# Minibinder substitutions against a bacterial antitoxin

The target is a bacterial antitoxin, or possibly one domain of it. Its binding site is largely helical, mixing hydrophobic side chains with acidic ones, and includes neighbouring loops.

Target sequence: MTTLNVTEARANLYKLIDDTTVNHEPVVITGKRGNAVLLAEDDWNAINETLHLLSVPGMRESIVEGMQESIDSAATELNW

Starting minibinder, 79 residues: SNPAIEMYFEFRRILKELGMSMMDIVKLVLVIAKKYAPDGPPTEEQKEHIRSLGRVFFRAAGIDPEEGLKALEEELAKQ

Backbone model:
Amino acid sequence: MTTLNVTEARANLYKLIDDTTVNHEPVVITGKRGNAVLLAEDDWNAINETLHLLSVPGMRESIVEGMQESIDSAATELNW
Amino acid sequence: SNPAIEMYFEFRRILKELGMSMMDIVKLVLVIAKKYAPDGPPTEEQKEHIRSLGRVFFRAAGIDPEEGLKALEEELAKQ
């Protein structure tokens, strides 16, 4: 995760916005009064949707199991 | 610190590492959907949850969610 102080973030704000949109990597902005995180809006929306999705009974477990099964299936096929 | 944040960016890392295409993600979502709704056709509420799952994964993979959902809906219709 990229970290910049307020002075550097202010000087590069347009670039940081473009970079977060392309790379989807959050930026931590440090300051005397506290720290903040810069995120692409699409990532913010996806995080909020992920939070709601995790509230659905059984969904977290289904995601974990399904992803693990798909990874294991790819490895099994490679071993044939 | 936030479990949803950690999970979403973990999805991004995994999907990027595996080099998954749009159709690979559709198949993954359907595998998850079968575990989530194993007892036959999903209800309309369950279908909306599956669509939400698809949006999260397509965005995590850097795929336009509108295009991804169109492909997912086509595959769901075959079920």

All structures and binding effects here are computed and await experimental testing. Each design makes substitutions in the reference, the best binder so far, and is compared with it.

## Tyrosine 8 to arginine, arginine 55 to lysine

In binder helix 1, Tyr8 hydrogen-bonds to target Asp43 and touches Ala46 and Ile47. In helix 3, Arg55 forms a salt bridge with target Glu49. The mutant is predicted to be affinity-reducing and is dropped. Lys55 preserves the bridge, but Arg8 touches only target Ala46, making the lost ring the likelier cause.

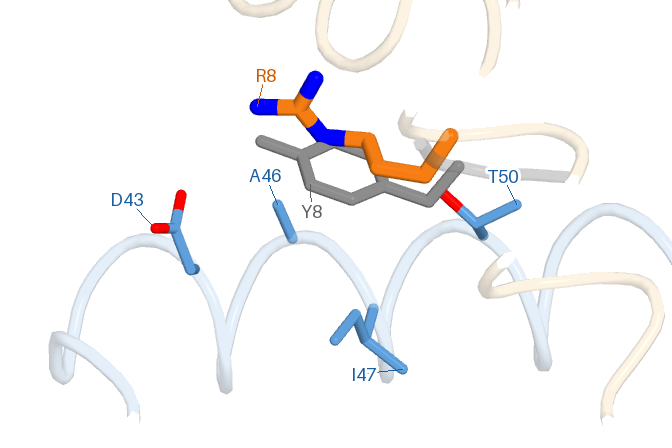
Tyrosine 8 to arginine, with the old side chain gray, the new one orange, and target Asp43, Ala46, Ile47 and Thr50 blue. Dashes in these pictures mark polar contacts in a single prediction; only those that persist from model to model count as bonds in the text.

## Isoleucine 5 to alanine, phenylalanine 57 to methionine

Binder Ile5 touches target Ile47, and binder Phe57 touches target Met67. Against the reference, predicted binding is stronger, and both substitutions carry forward. Ala5 keeps its contact, Met57 only grazes its partner, and binder Arg59 gains target Asp42. These contacts do not clearly explain the improvement.

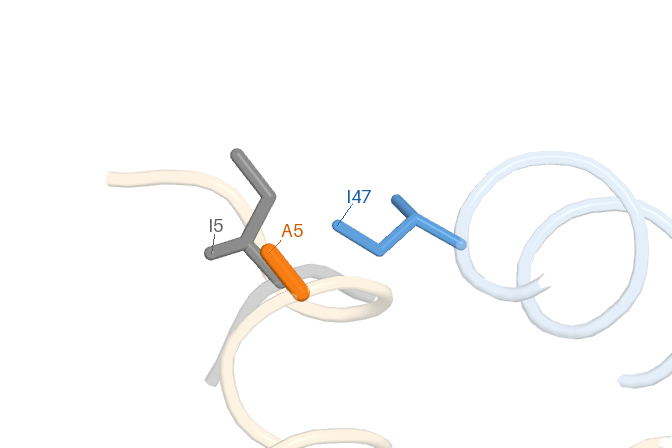
Isoleucine 5 to alanine, beside target Ile47.

## Glycine 62 to aspartate

Gly62, in a binder loop, has no lasting target contact. The substitution makes for a better predicted binder, which becomes the reference. Asp62 just reaches target His24, so a polar interaction or a less flexible loop may help.

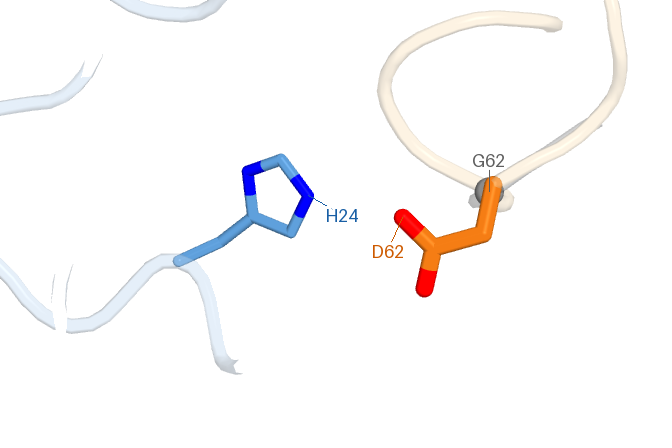
Glycine 62 to aspartate, beside target His24.

## Tyrosine 8 to lysine

Binder Tyr8 lies against target Asp43, Ala46 and Ile47. Following the substitution, predicted binding is greatly reduced. Lys8 forms a salt bridge with target Asp43, but both it and binder Phe9 lose target Ile47. Charge pairing apparently cannot replace aromatic packing here.

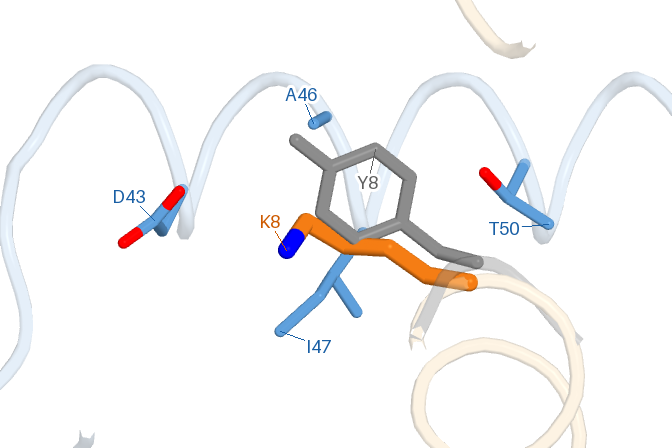
Tyrosine 8 to lysine, with target Asp43, Ala46 and Ile47.

## Alanine 4 to asparagine, leucine 53 to phenylalanine

Binder Ala4 touches target Thr50 and Leu51, while binder Leu53 meets the target's Leu53 and Ile63. Together, the substitutions are predicted to destabilize the complex. Phe53 keeps both partners, whereas Asn4 trades target Thr50 for Leu54. Either larger side chain could disturb the fit between helices.

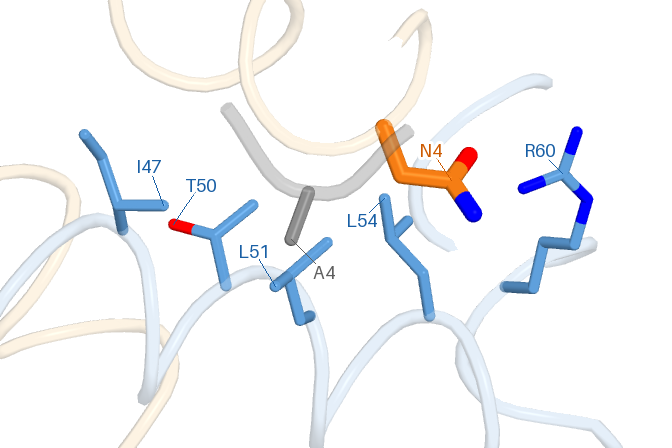
Alanine 4 to asparagine, with target Thr50, Leu51 and Leu54.

## Alanine 4 to leucine

The methyl group of binder Ala4 sits against target Thr50 and Leu51. The substitution sharply reduces predicted affinity. Leu4 retains only target Leu51, and binder Met7 also loses target Thr50, suggesting that the added bulk holds the helices apart.

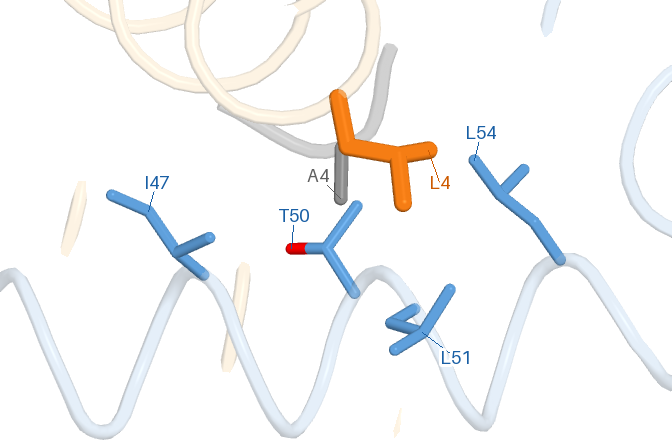
Alanine 4 to leucine, with target Thr50 and Leu51.

## Arginine 55 to tyrosine, leucine 76 to alanine

Binder Arg55 pairs with target Glu49; Leu76, in binder helix 4, has no consistent target partner. This mutant is computed to be affinity-enhancing and becomes the reference. Tyr55 touches target Glu49 without a salt bridge, Ala76 meets target Trp80, and binder Asp24 and Leu28 gain target Ile71. Alanine may make room for the target's C-terminal tail, though this design cannot separate the two substitutions.

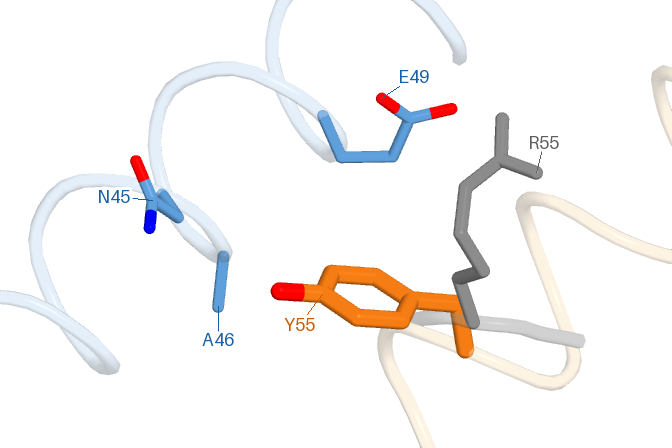
Arginine 55 to tyrosine, with target Asn45, Ala46 and Glu49.

## Aspartate 24 to valine, lysine 27 to tyrosine

In binder helix 2, Asp24 rests against target Ile71, which Lys27 only brushes. Predicted binding is weaker than for the reference. Tyr27 engages target Ile71, but Val24 hardly reaches it and binder Leu28 loses it. The ring may displace better packing.

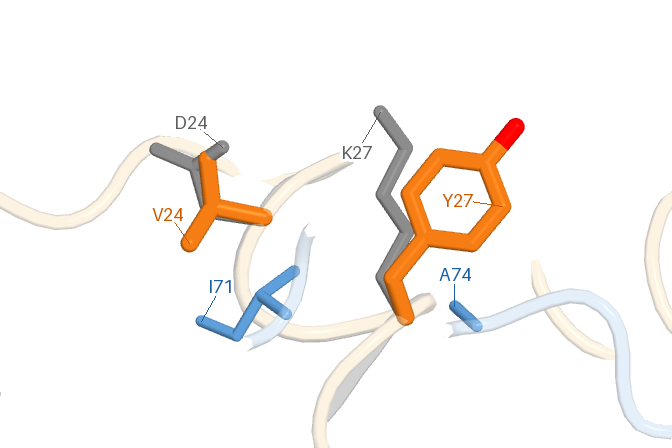
Aspartate 24 to valine and lysine 27 to tyrosine, with target Ile71 and Ala74.

## Alanine 4 to asparagine

Binder Ala4 still contacts target Thr50 and Leu51. Alone, this substitution makes for a much worse predicted binder. As with leucine, binder residues 4 and 7 both lose target Thr50, pointing to size more than polarity.

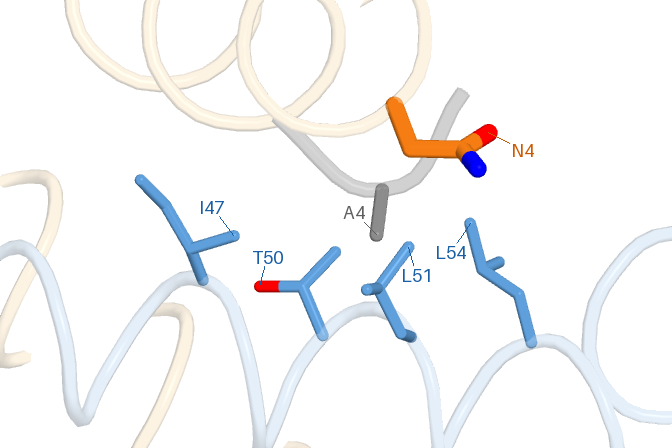
Alanine 4 to asparagine, with target Ile47, Thr50 and Leu51.

## Valine 31 to glutamine, alanine 77 to leucine

Binder Val31 touches target Glu69, and binder Ala77 skims target Trp80. Following both substitutions, predicted binding is essentially unaltered, so the reference stays. Gln31 hydrogen-bonds to the target backbone at Gly66 and Glu69, and Leu77 lies against target Trp80. The cost of stripping water from glutamine may offset these gains.

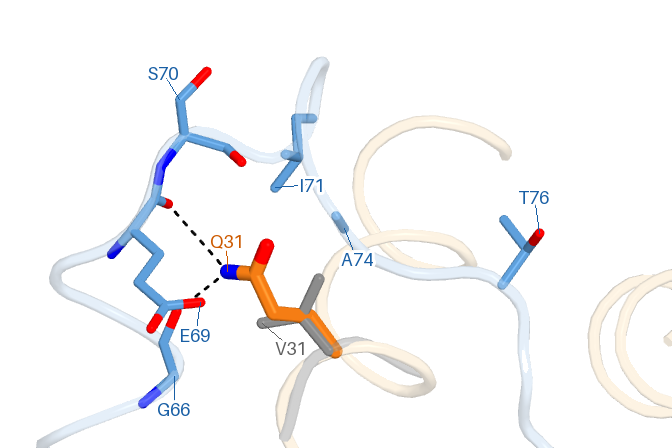
Valine 31 to glutamine, with target Gly66, Glu69 and Ala74.

## Phenylalanine 9 to tyrosine, lysine 35 to arginine

Binder Phe9 touches target Pro26, Asp43 and Ile47. Binder Lys35 runs along target Ser62, Glu65 and Gly66 to pair with Glu69. The substitutions leave predicted stability about unchanged and are not kept. Tyr9 retains target Pro26 and Ile47, and Arg35 adds a salt bridge to target Glu65, perhaps too exposed to matter.

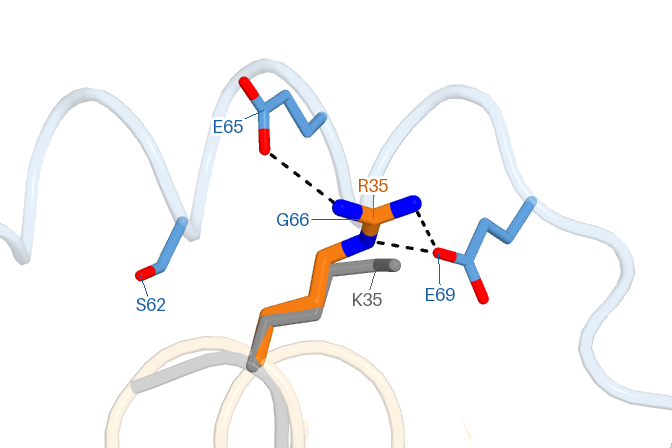
Lysine 35 to arginine, with target Ser62, Glu65 and Glu69.

## Phenylalanine 9 to leucine, tyrosine 36 to histidine

Binder Phe9 spans target Pro26, Asp43 and Ile47. Binder Tyr36 touches target Val56 and Met59 and has a backbone hydrogen bond with Ser62. The substitutions reduce predicted affinity. Leu9 merely grazes target His24, and His36 keeps only target Met59. Both smaller side chains probably cover the hydrophobic surface less well.

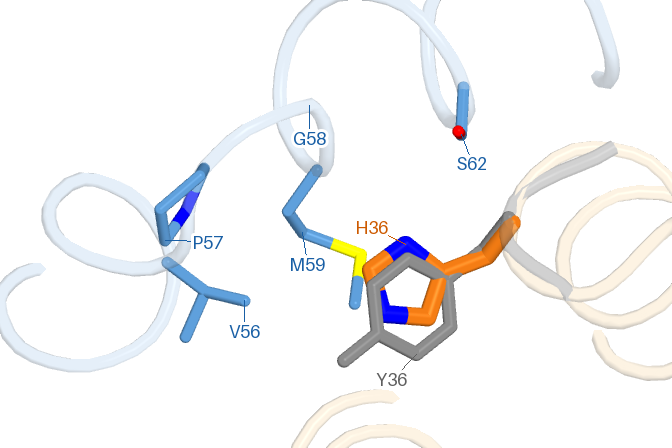
Tyrosine 36 to histidine, with target Val56, Met59 and Ser62.

## Leucine 53 to aspartate

Leu53 of binder helix 3 nestles against target Leu53 and Ile63. The prediction classes this mutant as strongly affinity-reducing. No reliable bound structure emerges, so its contacts are unknown, but burying a charge among hydrophobic side chains is probably costly.

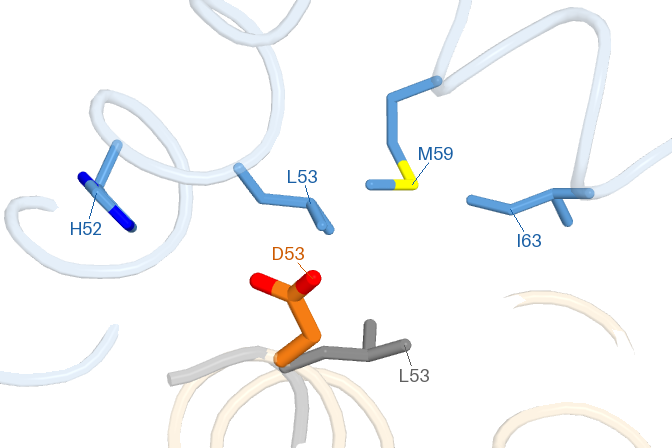
Leucine 53 to aspartate, with target Leu53, Met59 and Ile63.

## Alanine 4 to tryptophan, leucine 28 to tryptophan

Binder Ala4 meets target Thr50 and Leu51; binder Leu28 meets target Met67 and Ile71. Relative to the reference, modelled binding is far weaker. Trp28 keeps its partners, but Trp4 shifts from target Thr50 toward Leu54, and binder Ser52 and Val56 lose target Leu53. Crowding at position 4 would match the single substitutions there, although Trp28 may contribute.

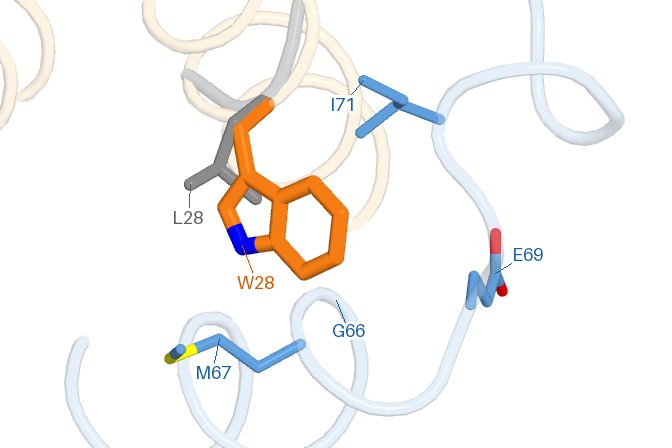
Leucine 28 to tryptophan, with target Met67 and Ile71.

## Tyrosine 55 to arginine

Binder Tyr55 leans on target Glu49. Reverting it makes for a roughly unchanged binder in the prediction, and tyrosine stays. Arg55 restores the salt bridge without evident benefit, which suggests that leucine 76 to alanine supplies the earlier paired gain.

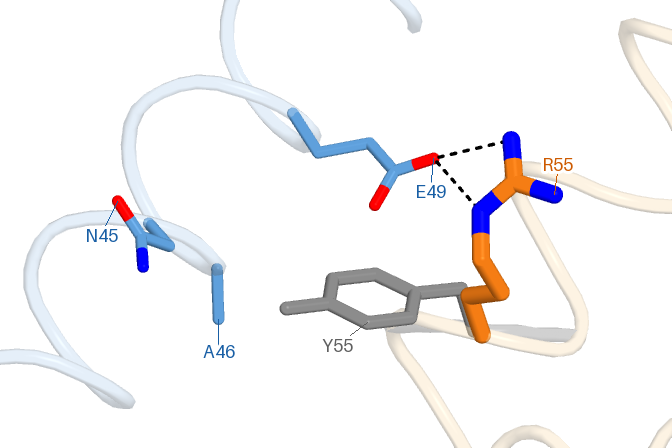
Tyrosine 55 to arginine, with target Asn45, Ala46 and Glu49.

## Aspartate 24 to phenylalanine

Binder Asp24 contacts target Ile71. Following the substitution, computed binding is reduced. Phe24 touches the same residue, so the contacts leave the loss unexplained.

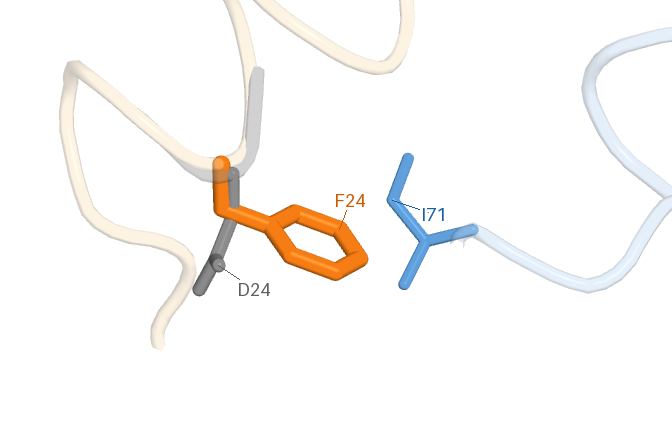
Aspartate 24 to phenylalanine, beside target Ile71.

## Alanine 4 to isoleucine, serine 52 to threonine

Binder Ala4 touches target Thr50 and Leu51; binder Ser52 hydrogen-bonds to target Glu49 and touches target Leu53. The expected outcome is a less stable complex. Both new residues keep their neighbours, but Thr52 lacks the hydrogen bond. That loss, or branching at position 4, may be responsible.

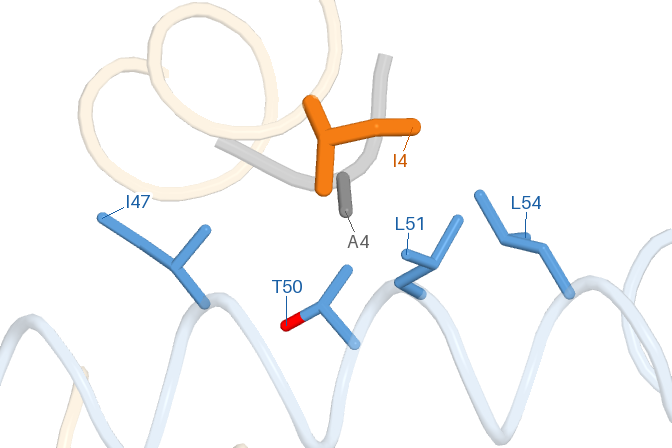
Alanine 4 to isoleucine, with target Thr50 and Leu51.

## Serine 52 to alanine, aspartate 62 to glycine

In the reference, binder Ser52 and Asp62 hydrogen-bond to target Glu49 and His24, respectively. The substitutions lower predicted affinity and are dropped. Both bonds vanish, and Ala52 loses target Leu53. Removing Asp62 probably contributes, given its earlier benefit alone; the share of Ser52 is uncertain.

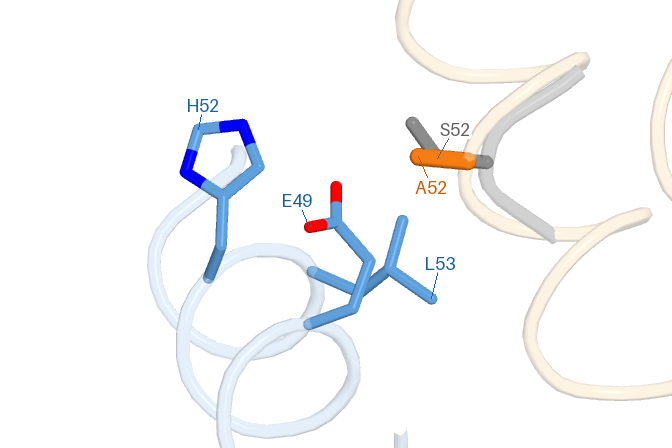
Serine 52 to alanine, with target Glu49, His52 and Leu53.

## The best design and what the predictions favor

The best design carries isoleucine 5 to alanine, arginine 55 to tyrosine, phenylalanine 57 to methionine, glycine 62 to aspartate and leucine 76 to alanine. Its predicted binding is far better than the start's, with a confidently modelled interface.

Final sequence: SNPAAEMYFEFRRILKELGMSMMDIVKLVLVIAKKYAPDGPPTEEQKEHIRSLGYVMFRAADIDPEEGLKALEEEAAKQ

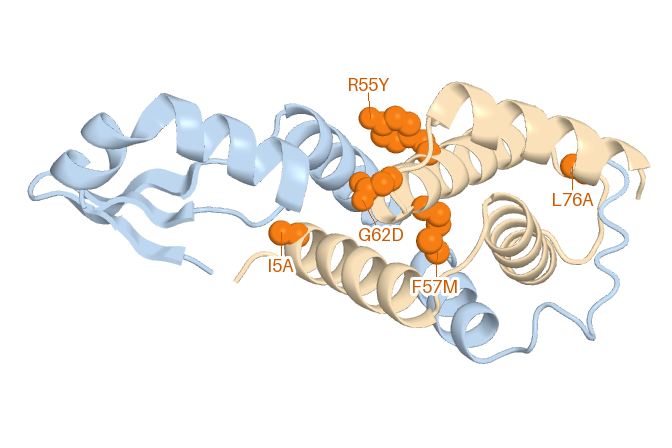
The final complex, with the target pale blue, the binder pale orange and side chains that differ from the start as orange spheres.

On binder helix 1, the predictions favor a small alanine at position 4 against target Thr50 and Leu51, with tyrosine at 8 and an aromatic ring at 9 over target Ile47. They favor hydrophobic leucine at binder position 53 and, on evidence from paired substitutions only, Tyr36 and a hydrogen-bonding Ser52. At the edges, they favor binder Asp62 beside target His24 and a small residue at 76 that accommodates target Trp80.

Binder positions 31, 35 and 55 tolerate the alternatives that preserve their packing, and extra polar bonds there bring no clear predicted gain. The predictions argue against bulk at binder position 4, positive charge at 8, aspartate at 53 and hydrophobic replacements for Asp24.